# Side-chain substitutions at a minibinder interface

The target is a carboxymuconolactone decarboxylase-like domain-containing protein.

Target sequence: MPGQAAVSTAAGQKTVKRKVNSLGYPLLMPTTQPRLSFLAVPTEDNAHEGVKKLWSKAEANMGFVPNVFRAQALNGEQFLAWWNYFNLLVNKEGGLSNAERELLAVVVSGLNRCVYCAVSHGAALREFSGDAVKADAVAVNWRQAELSEREQAMCAYAEKLTLRPAEMTEADLAPLRAAGLSDEAILEAVQVIAMFNMTNRVSSALGFVPNPEYHIQSR

Starting minibinder: MRRSDSKASRERLARMKRLLRRKLRASGGSDEDLETALRRLERYADEIGADRVSENTVKYYLRMYLI

Predicted structure:
């Protein structure tokens, strides 16, 4: 009877749901734990083995497991492929600095109003830039942040590509080239912006909750 | 420059480099990975200030090697 095991996988998420009254309005009552996703989240008992190894490494190295590593784990192979690419694009060295990649992440996430990504990458931007004031401003309105000409060009490009992708032309590259971005750096910037448009949509559509640690890190 | 002037800041950086080495090796990191991570941590300290390097900084650089 294989269906019994599949049913029990949902129990690991706990039924931390907002109760509603007879009119469908949520009741704001205390529960045991907030859900980290609108979907079922795999447990230690049923998650992909490679995902569980990633969880163990994250706990050991970071002191917690990013909730996105759990929330996206229903298809472990797809998640691990995504994480491998994300890590190469955002975390490894390339044509942009780590601070510049996180700047793009936070700008895009603020424009799309993605709570998970703005909170988690806001923490990374605070760490890599050393400037919490700038990072907080970028998450809300990059035009009010004190940015270099290069950073402003990158944010403006990220904004147009996020809000009006159908209007992009070759002329949009000129401010990036004038700011000193090589073709390799431009490709990275474009791919970072596109990646965060993807993850913003996934996170918002599925109600991903950022880990509490991110709110206070690097302040 | 402020990021390398203080003896205390340089001692803190040395402790953070040792922490990075321990954790990366425990995670199965190669010698090449370790050399790269240490070089990046040193560059960060030069750019932002050795006094800003913390265990949290180390955790961010370890994130790059979660594969």
């Amino acid at each position: 009877m294989p269906g019994q095991a599949a049913v029990s996988t949902a129990a690991g998420q706990k039924t931390v749901k907002r109760k509603v009254n007879s009119l469908g309005y949520p009741l704001l009552m205390p529960t045991t734990q907030p859900r980290l996703s609108f979907l079922a989240v795999p447990t230690e008992d049923n998650a992909h083995e490679g995902v569980k190894k990633l969880w163990s490494k994250a706990e050991a190295n970071m002191g917690f497991v990013p909730n996105v590593f759990r929330a996206q784990a229903l298809n472990g192979e797809q998640f691990l492929a995504w994480w491998n690419y994300f890590n190469l694009l955002v975390n490894k060295e390339g044509g942009l600095s780590n601070a510049e990649r996180e700047l793009l992440a936070v700008v895009v996430s603020g424009l799309n109003r993605c709570v998970y990504c703005a909170v988690s990458h806001g923490a990374a931007l605070r760490e890599f830039s050393g400037d919490a004031v700038k990072a907080d401003a970028v998450a809300v309105n990059w035009r009010q942040a004190e940015l270099s000409e290069r950073e402003q060009a990158m944010c403006a490009y990220a904004e147009k590509l996020t809000l009006r992708p159908a209007e992009m032309t070759e002329a949009d590259l000129a401010p990036l080239r004038a700011a000193g971005l090589s073709d390799e750096a431009i490709l990275e910037a474009v791919q970072v912006i596109a990646m965060f448009n993807m993850t913003n949509r996934v996170s918002s559509a599925l109600g991903f909750v950022p880990n509490p640690e991110y709110h206070i890190q690097s302040r | 420059m402020r990021r390398s002037d203080s003896k205390a800041s340089r001692e803190r950086l040395a402790r953070m480099k040792r922490l990075l080495r321990r954790k990366l090796r425990a995670s199965g990191g190669s010698d090449e990975d370790l050399e790269t991570a240490l070089r990046r941590l040193e560059r960060y300290a030069d750019e932002i200030g050795a006094d800003r390097v913390s265990e949290n900084t180390v955790k961010y650089y370890l994130r790059m090697y979660l594969i």

All structures and outcomes described here are computed predictions, not measurements.

## 1. K23R/R63Q/I67T

In binder helix 1, Lys23 hydrogen-bonds to the backbone of target Ala60. Binder Arg63, in helix 3, only grazes the target, while the backbone of the terminal Ile67 bonds to target Lys57.

Predicted affinity stays about level, and the starting sequence remains the working design. Binder Gln63 rests against target Met62 and Thr67 keeps the backbone bond, but Arg23 loses its hydrogen bond. Gains and losses may cancel.

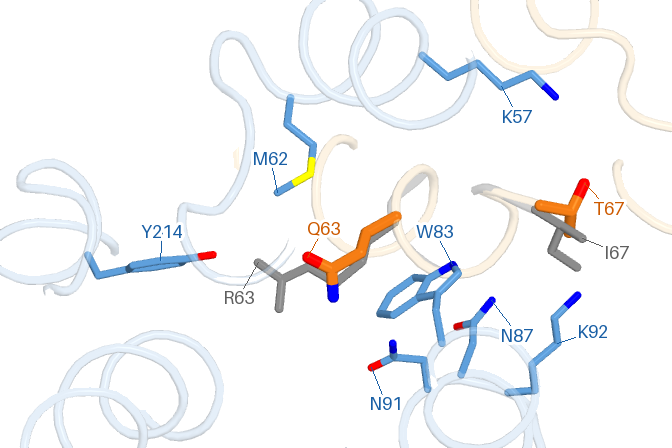
R63Q and I67T, with old side chains gray, new ones orange, and target residues including Lys57, Met62 and Trp83 blue. These views use one predicted model apiece and draw its polar contacts as dashes; only those that persist from model to model count as bonds in the text.

## 2. M64A

Binder Met64, in helix 3, lies against target Asn91 and Phe128, and its backbone bonds to target Asn87 and Lys92.

With M64A present, modelled binding appears enhanced, and this candidate becomes the working design. The alanine sits against target Asn91 and Lys92. The contacts do not explain the gain, since several are lost, but a small side chain may let the helix settle more comfortably.

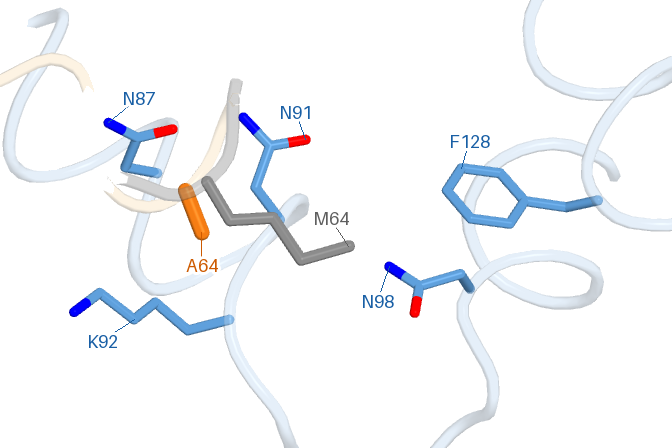
M64A with target Asn87, Asn91, Lys92 and Phe128.

## 3. T36I/Y61L

Binder Thr36, in helix 2, brushes target Glu93, and binder Tyr61, in helix 3, packs against target Phe128.

Modelled with the target, the variant seems a weaker binder and is set aside. Binder Ile36 stays peripheral, while Leu61 scarcely reaches target Phe128. Lost contact between aromatic rings is a plausible cause, although neither substitution is tested alone.

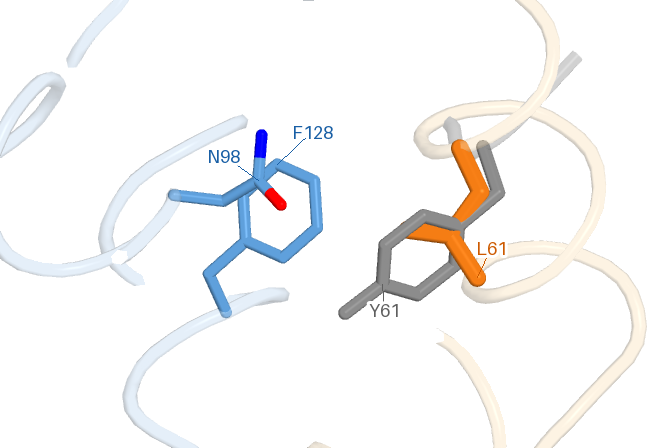
Y61L with target Asn98 and Phe128.

## 4. R43M/K59A

Binder Arg43, in helix 2, now only skims target Glu93, as binder Lys59, in helix 3, does target Asn61 and Met62.

The variant shows improved predicted binding, and both substitutions join the working design. Binder Met43 has no stable target contact, but Ala59 packs against target Asn61 and bonds to it through the backbone. Binder Leu62 also regains contact with that asparagine. Closer seating of helix 3 may help, as may removing two little-used charges.

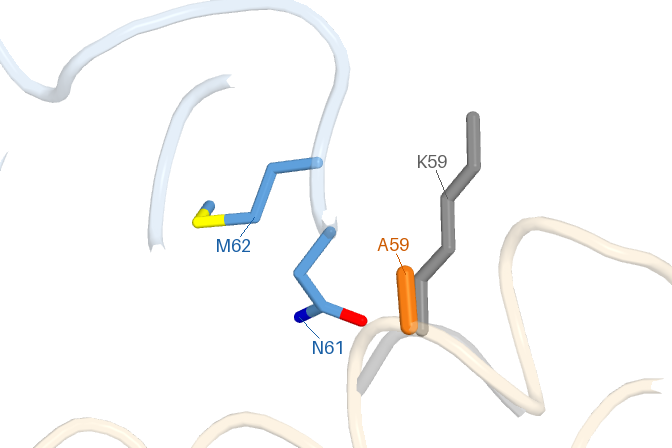
K59A with target Asn61 and Met62.

## 5. N56T/Y61K

In helix 3, binder Asn56 hydrogen-bonds to target Glu127, Gln217 and Ser218, while binder Tyr61 meets target Phe128.

Predicted affinity falls, and the working design stands. Binder Thr56 makes none of those bonds. Binder Lys61 keeps the packing and bonds to target Glu93 and Asn98, but binder Arg39 and Arg40 lose their respective links to those residues. The lysine seemingly just takes over existing partners, leaving the missing amide uncompensated.

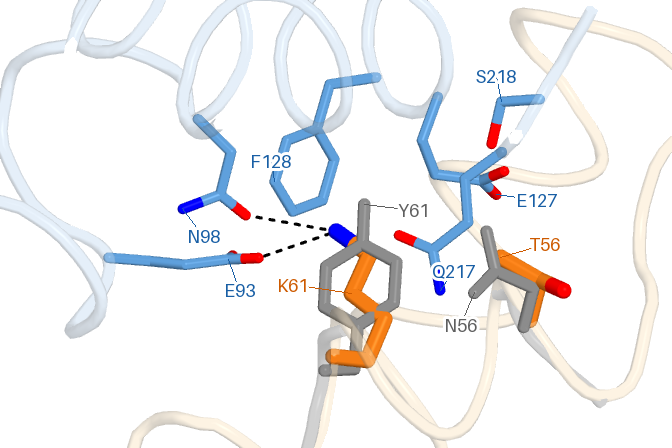
N56T and Y61K with target Glu93, Asn98, Glu127 and Phe128.

## 6. M16G/N56D/L66V

Binder Met16, in helix 1, has no lasting target contact, and Asn56 bonds to target Glu127, Gln217 and Ser218. Binder Leu66 ends helix 3 against target Lys57 and Ala58.

With these substitutions, computed binding appears diminished, and none is kept. Binder Val66 broadens its contacts, but Asp56 puts negative charge beside target Glu127. Repulsion, or glycine's tendency to destabilize a helix, could outweigh the added packing.

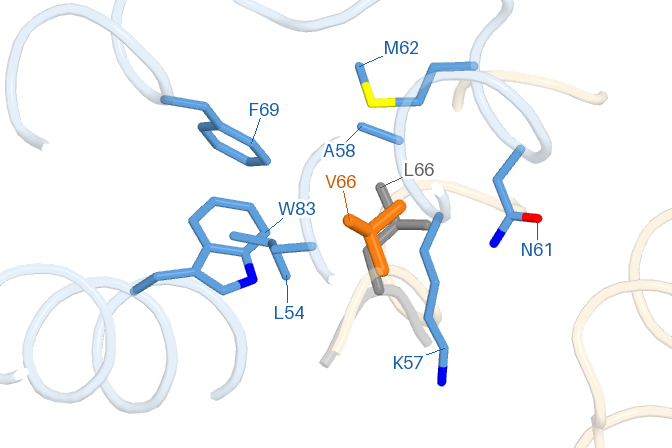
L66V with target Leu54, Lys57, Ala58 and Trp83.

## 7. T57I/A59L/I67V

Binder Thr57, in helix 3, hydrogen-bonds to target Glu127. Binder Ala59 sits against target Asn61, and the backbone of binder Ile67 bonds to target Lys57.

In the model this candidate seems a far weaker binder, and it is discarded. It cannot be placed reliably on the target, so its contacts are unknown. Losing the threonine hydroxyl and crowding the alanine's position are possible causes.

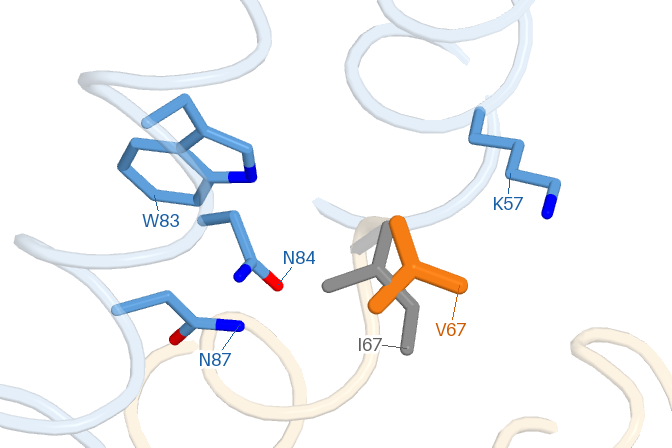
I67V with target Lys57, Trp83, Asn84 and Asn87.

## 8. I48L/R63Q/L66V

Binder Ile48, in helix 2, touches target Ser129, and binder Arg63 now touches target Met62. Binder Leu66 lies against target Lys57 and Ala58, with a backbone bond to target Trp83.

The variant shows stronger predicted binding and becomes the working design. Binder Leu48 keeps its contact, and Gln63 adds one with target Trp83. The binder's C-terminus rearranges: Val66 makes the backbone bond to target Lys57, Ile67 reaches target Leu54, and Tyr65 engages target Lys92 and Glu93. This new fit may explain the gain, which no single substitution can claim.

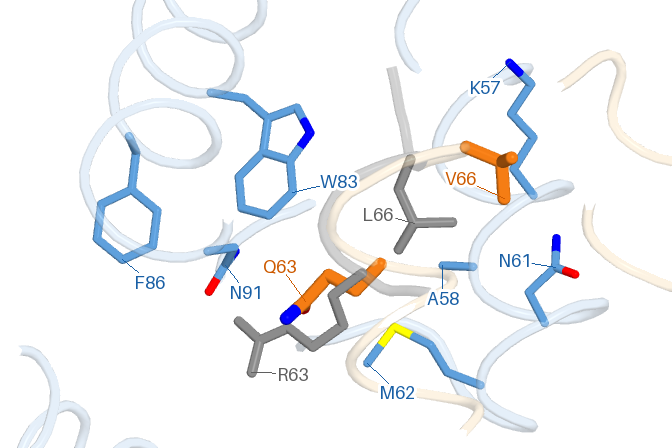
L66V and R63Q with target Lys57, Ala58, Met62 and Trp83.

## 9. L48R/T57N/I67L

Binder Leu48 touches target Ser129, and binder Thr57 bonds to target Glu127. Binder Ile67 now occupies a largely nonpolar patch formed by target Leu54, Lys57, Ala58, Asn61, Met62 and Phe69.

Predicted affinity drops sharply, and the candidate is rejected. Binder Arg48 and Asn57 keep their partners, but Leu67 misses target Asn61, Met62 and Phe69, and binder Tyr44 loses a bond to target Glu127. Poorer terminal fit and a disturbed polar network may both contribute.

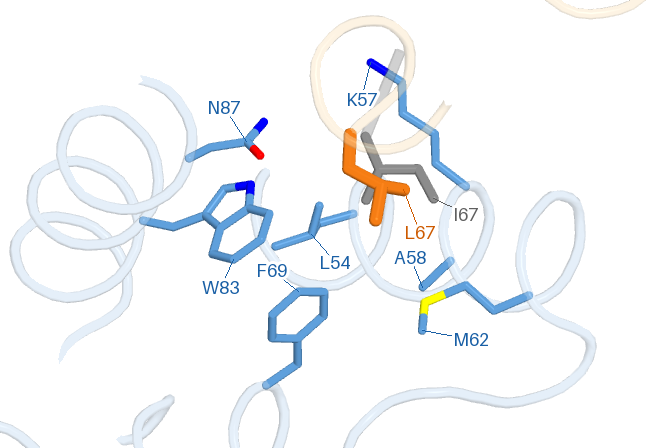
I67L with target Leu54, Met62, Phe69 and Trp83.

## 10. N56D/Q63M/Y65F

Along binder helix 3, Asn56 bonds to target Glu127, Gln217 and Ser218, and Gln63 contacts target Met62 and Trp83. Binder Tyr65 leans on target Lys92 and hydrogen-bonds to target Glu93.

In their presence, modelled binding appears greatly diminished, so the substitutions are dropped. Binder Met63 preserves its packing, but Asp56 faces the like charge of target Glu127, Phe65 lacks the bonding hydroxyl, and Ile67 loses part of its patch. The helix is probably loosened at both ends.

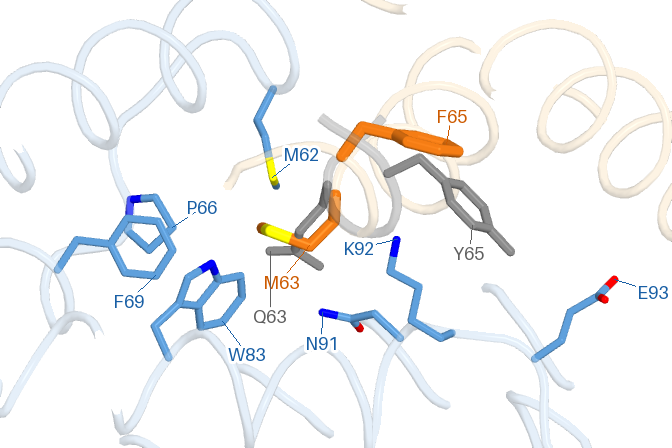
Q63M and Y65F with target Met62, Trp83, Lys92 and Glu93.

## 11. Y61V/I67F

Binder Tyr61 rests on target Phe128, and binder Ile67 covers the patch around target Met62 and Phe69.

The modelled complex suggests a weaker binder, leaving the working design unchanged. Binder Val61 has no lasting target contact, and Phe67, despite its size, misses target Asn61, Met62 and Phe69 and loses the backbone bond to target Trp83. The valine may be too short and the phenyl ring poorly shaped for the patch.

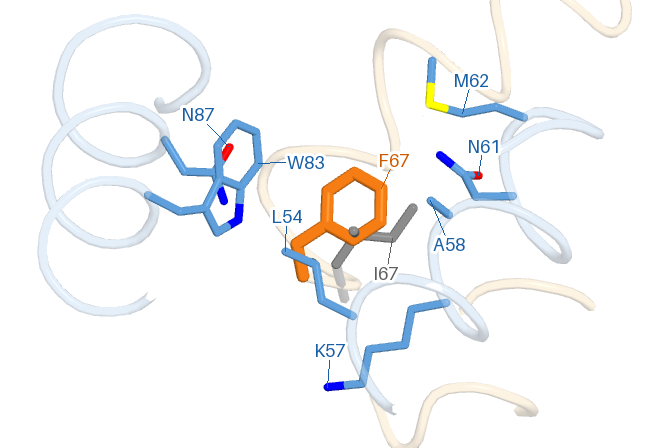
I67F with target Leu54, Lys57, Ala58 and Trp83.

## 12. M43K/Y60H/Y65F

Binder Met43 makes no steady target contact. Binder Tyr60, in helix 3, covers target Ala124, Glu127 and Phe128 and hydrogen-bonds to that alanine's backbone, while binder Tyr65 engages target Lys92 and Glu93.

The variant shows much reduced predicted binding and is not retained. Binder Lys43 stays unengaged, His60 keeps the packing without the bond, and Phe65 makes only glancing contact. Losing both tyrosine hydroxyls may be responsible, together with reduced packing by binder Ile67.

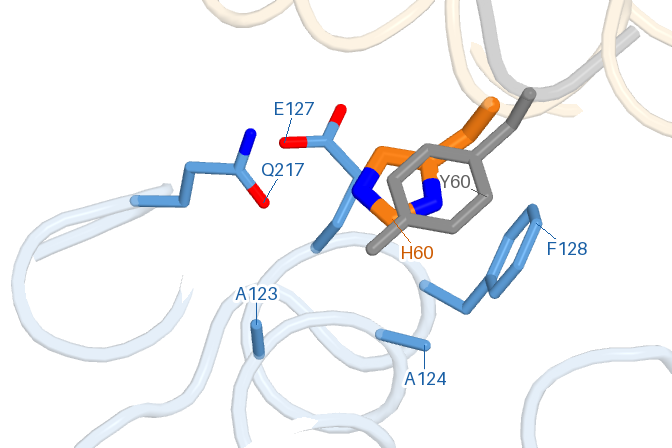
Y60H with target Ala124, Glu127 and Phe128.

## 13. Y60R

This candidate replaces only binder Tyr60, which lies across target Ala124, Glu127 and Phe128.

Predicted affinity goes down, and the tyrosine stays. The arginine still touches target Ala124 and Phe128 and bonds to target Gln217, but gives up the backbone hydrogen bond and forms no salt bridge with target Glu127. The site apparently suits a hydroxyl-bearing ring better than a flexible cation.

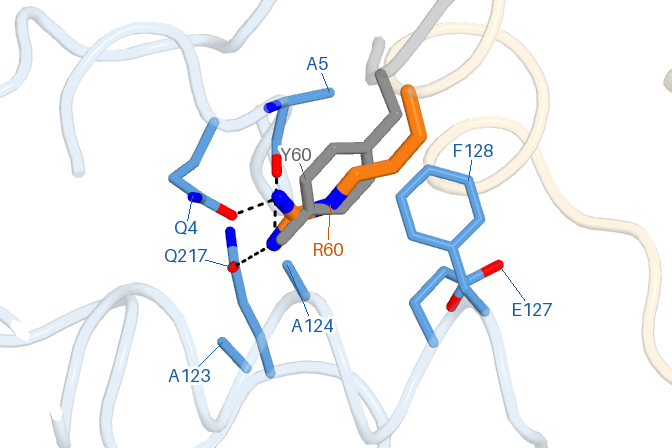
Y60R with target Ala124, Glu127, Phe128 and Gln217.

## 14. N56D/Y60H

Binder Asn56 and Tyr60, a helical turn apart, hydrogen-bond to target Glu127 and the target Ala124 backbone, respectively.

With N56D/Y60H, computed binding appears diminished, and the pair is set aside. Both of those bonds disappear, although binder His60 packs more widely and bonds to target Ser218. Binder Tyr65 also loses its contacts. Broader packing seemingly cannot replace these specific interactions.

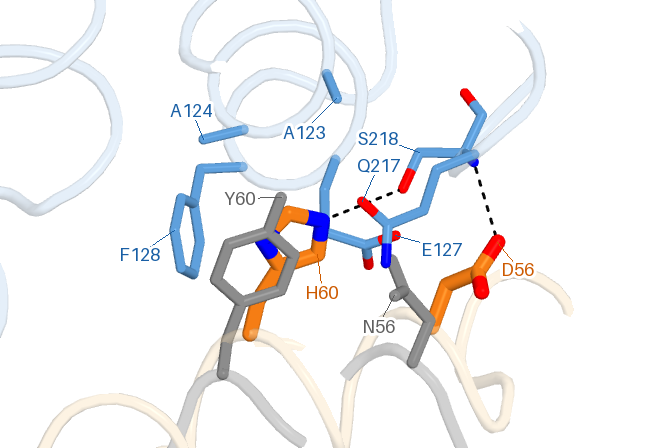
Y60H and N56D with target Ala124, Glu127, Gln217 and Ser218.

## 15. K23R

Binder Lys23 reaches from helix 1 to hydrogen-bond with the backbone of target Ala60.

Modelled in complex, the variant seems essentially no different as a binder, and the working design keeps its lysine. Arginine makes the same bond, which suggests that either long, positively charged donor can serve here.

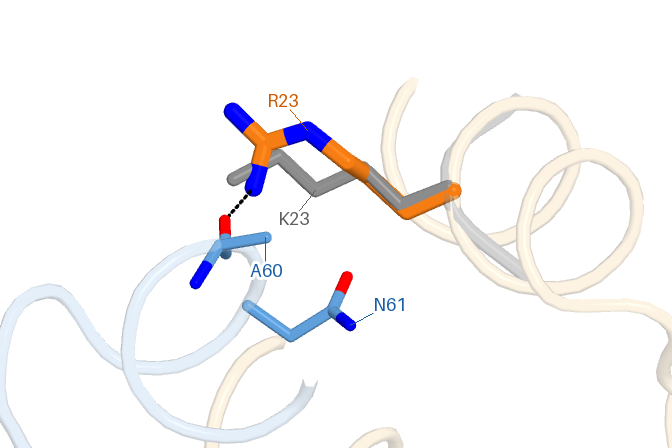
K23R with target Ala60 and Asn61.

## 16. K23A/Q63S/A64V

Binder Lys23 bonds to target Ala60, and binder Gln63 lies against target Met62 and Trp83. Binder Ala64 touches target Asn91, with a backbone bond to target Asn87.

The variant shows far weaker predicted binding and is rejected. No dependable bound arrangement emerges, so contacts cannot explain the result. Alanine and serine may be too short for the former partners, and β-branched valine may fit poorly in the helix.

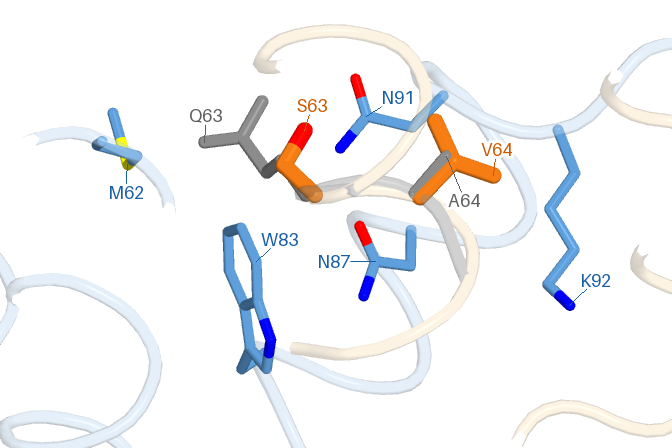
A64V and Q63S with target Met62, Trp83, Asn87 and Asn91.

## 17. K23S/L48I/V66W

Binder Lys23 bonds to target Ala60, binder Leu48 touches target Ser129, and the backbone of binder Val66 bonds to target Lys57.

Predicted affinity declines, and the working design holds. Binder Trp66 spreads over the patch used by binder Ile67, and Ile48 adds contact with target Gly130. However, binder Ser23, Arg52 and Ala64 all lose hydrogen bonds. The bulky indole may shift the binder, though its effect is not isolated.

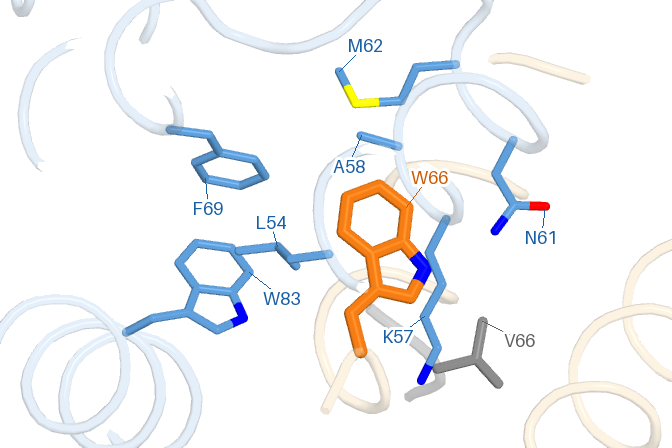
V66W with target Leu54, Met62, Phe69 and Trp83.

## 18. Y44K/Y60K

Binder Tyr44, in helix 2, and Tyr60 both pack against target Glu127 and Phe128, hydrogen-bonding to target Glu127 and Ala124, respectively.

With both lysines present, modelled binding appears greatly diminished, and neither is kept. Binder Lys44 forms a salt bridge with target Glu127, but neither lysine packs against target Phe128, and binder Tyr65 loses its contacts. The charge pair probably cannot repay the lost aromatic packing.

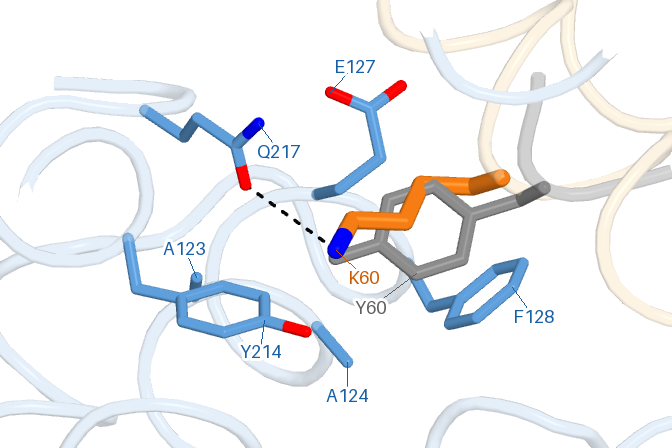
Y60K with target Ala124, Glu127 and Phe128.

## What the target favors

The best design carries R43M/I48L/K59A/R63Q/M64A/L66V. Its interface is modelled with confidence, and it is predicted to bind far better than the starting sequence.

Final sequence: MRRSDSKASRERLARMKRLLRRKLRASGGSDEDLETALRRLEMYADELGADRVSENTVAYYLQAYVI

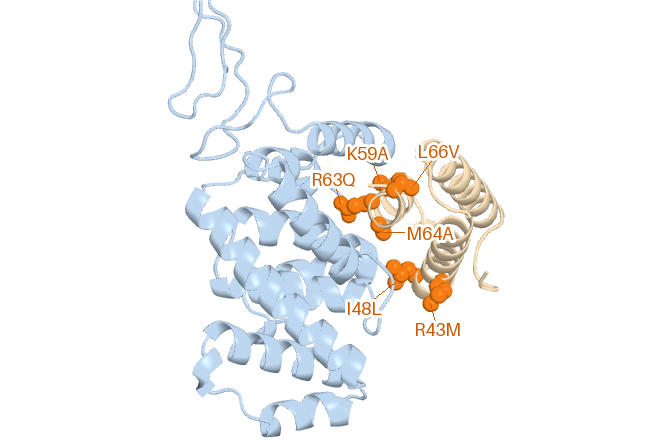
The final complex, with the target pale blue, the binder pale orange, and side chains that differ from the start as orange spheres.

The predictions favor an interface carried by binder helix 3, with support from helix 2. Around target Glu127 and Phe128, they favor aromatic rings at binder Tyr44, Tyr60 and Tyr61 and neutral hydrogen-bonding groups at binder Asn56 and Thr57. Where the helix passes target Asn61 and Asn91, they favor alanine at binder positions 59 and 64. Near the binder's C-terminus, the preferred combination is Gln63 against target Met62 and Trp83, Tyr65 bonded to target Glu93, a compact Val66, and Ile67 on the nonpolar patch. Binder position 23 accepts lysine or arginine.

The predictions disfavor aspartate at binder position 56, replacement of the interface tyrosines even by residues offering a salt bridge, and large rings at positions 66 and 67. Only positions 23, 60 and 64 are tested singly, so the other preferences are inferences from combined substitutions.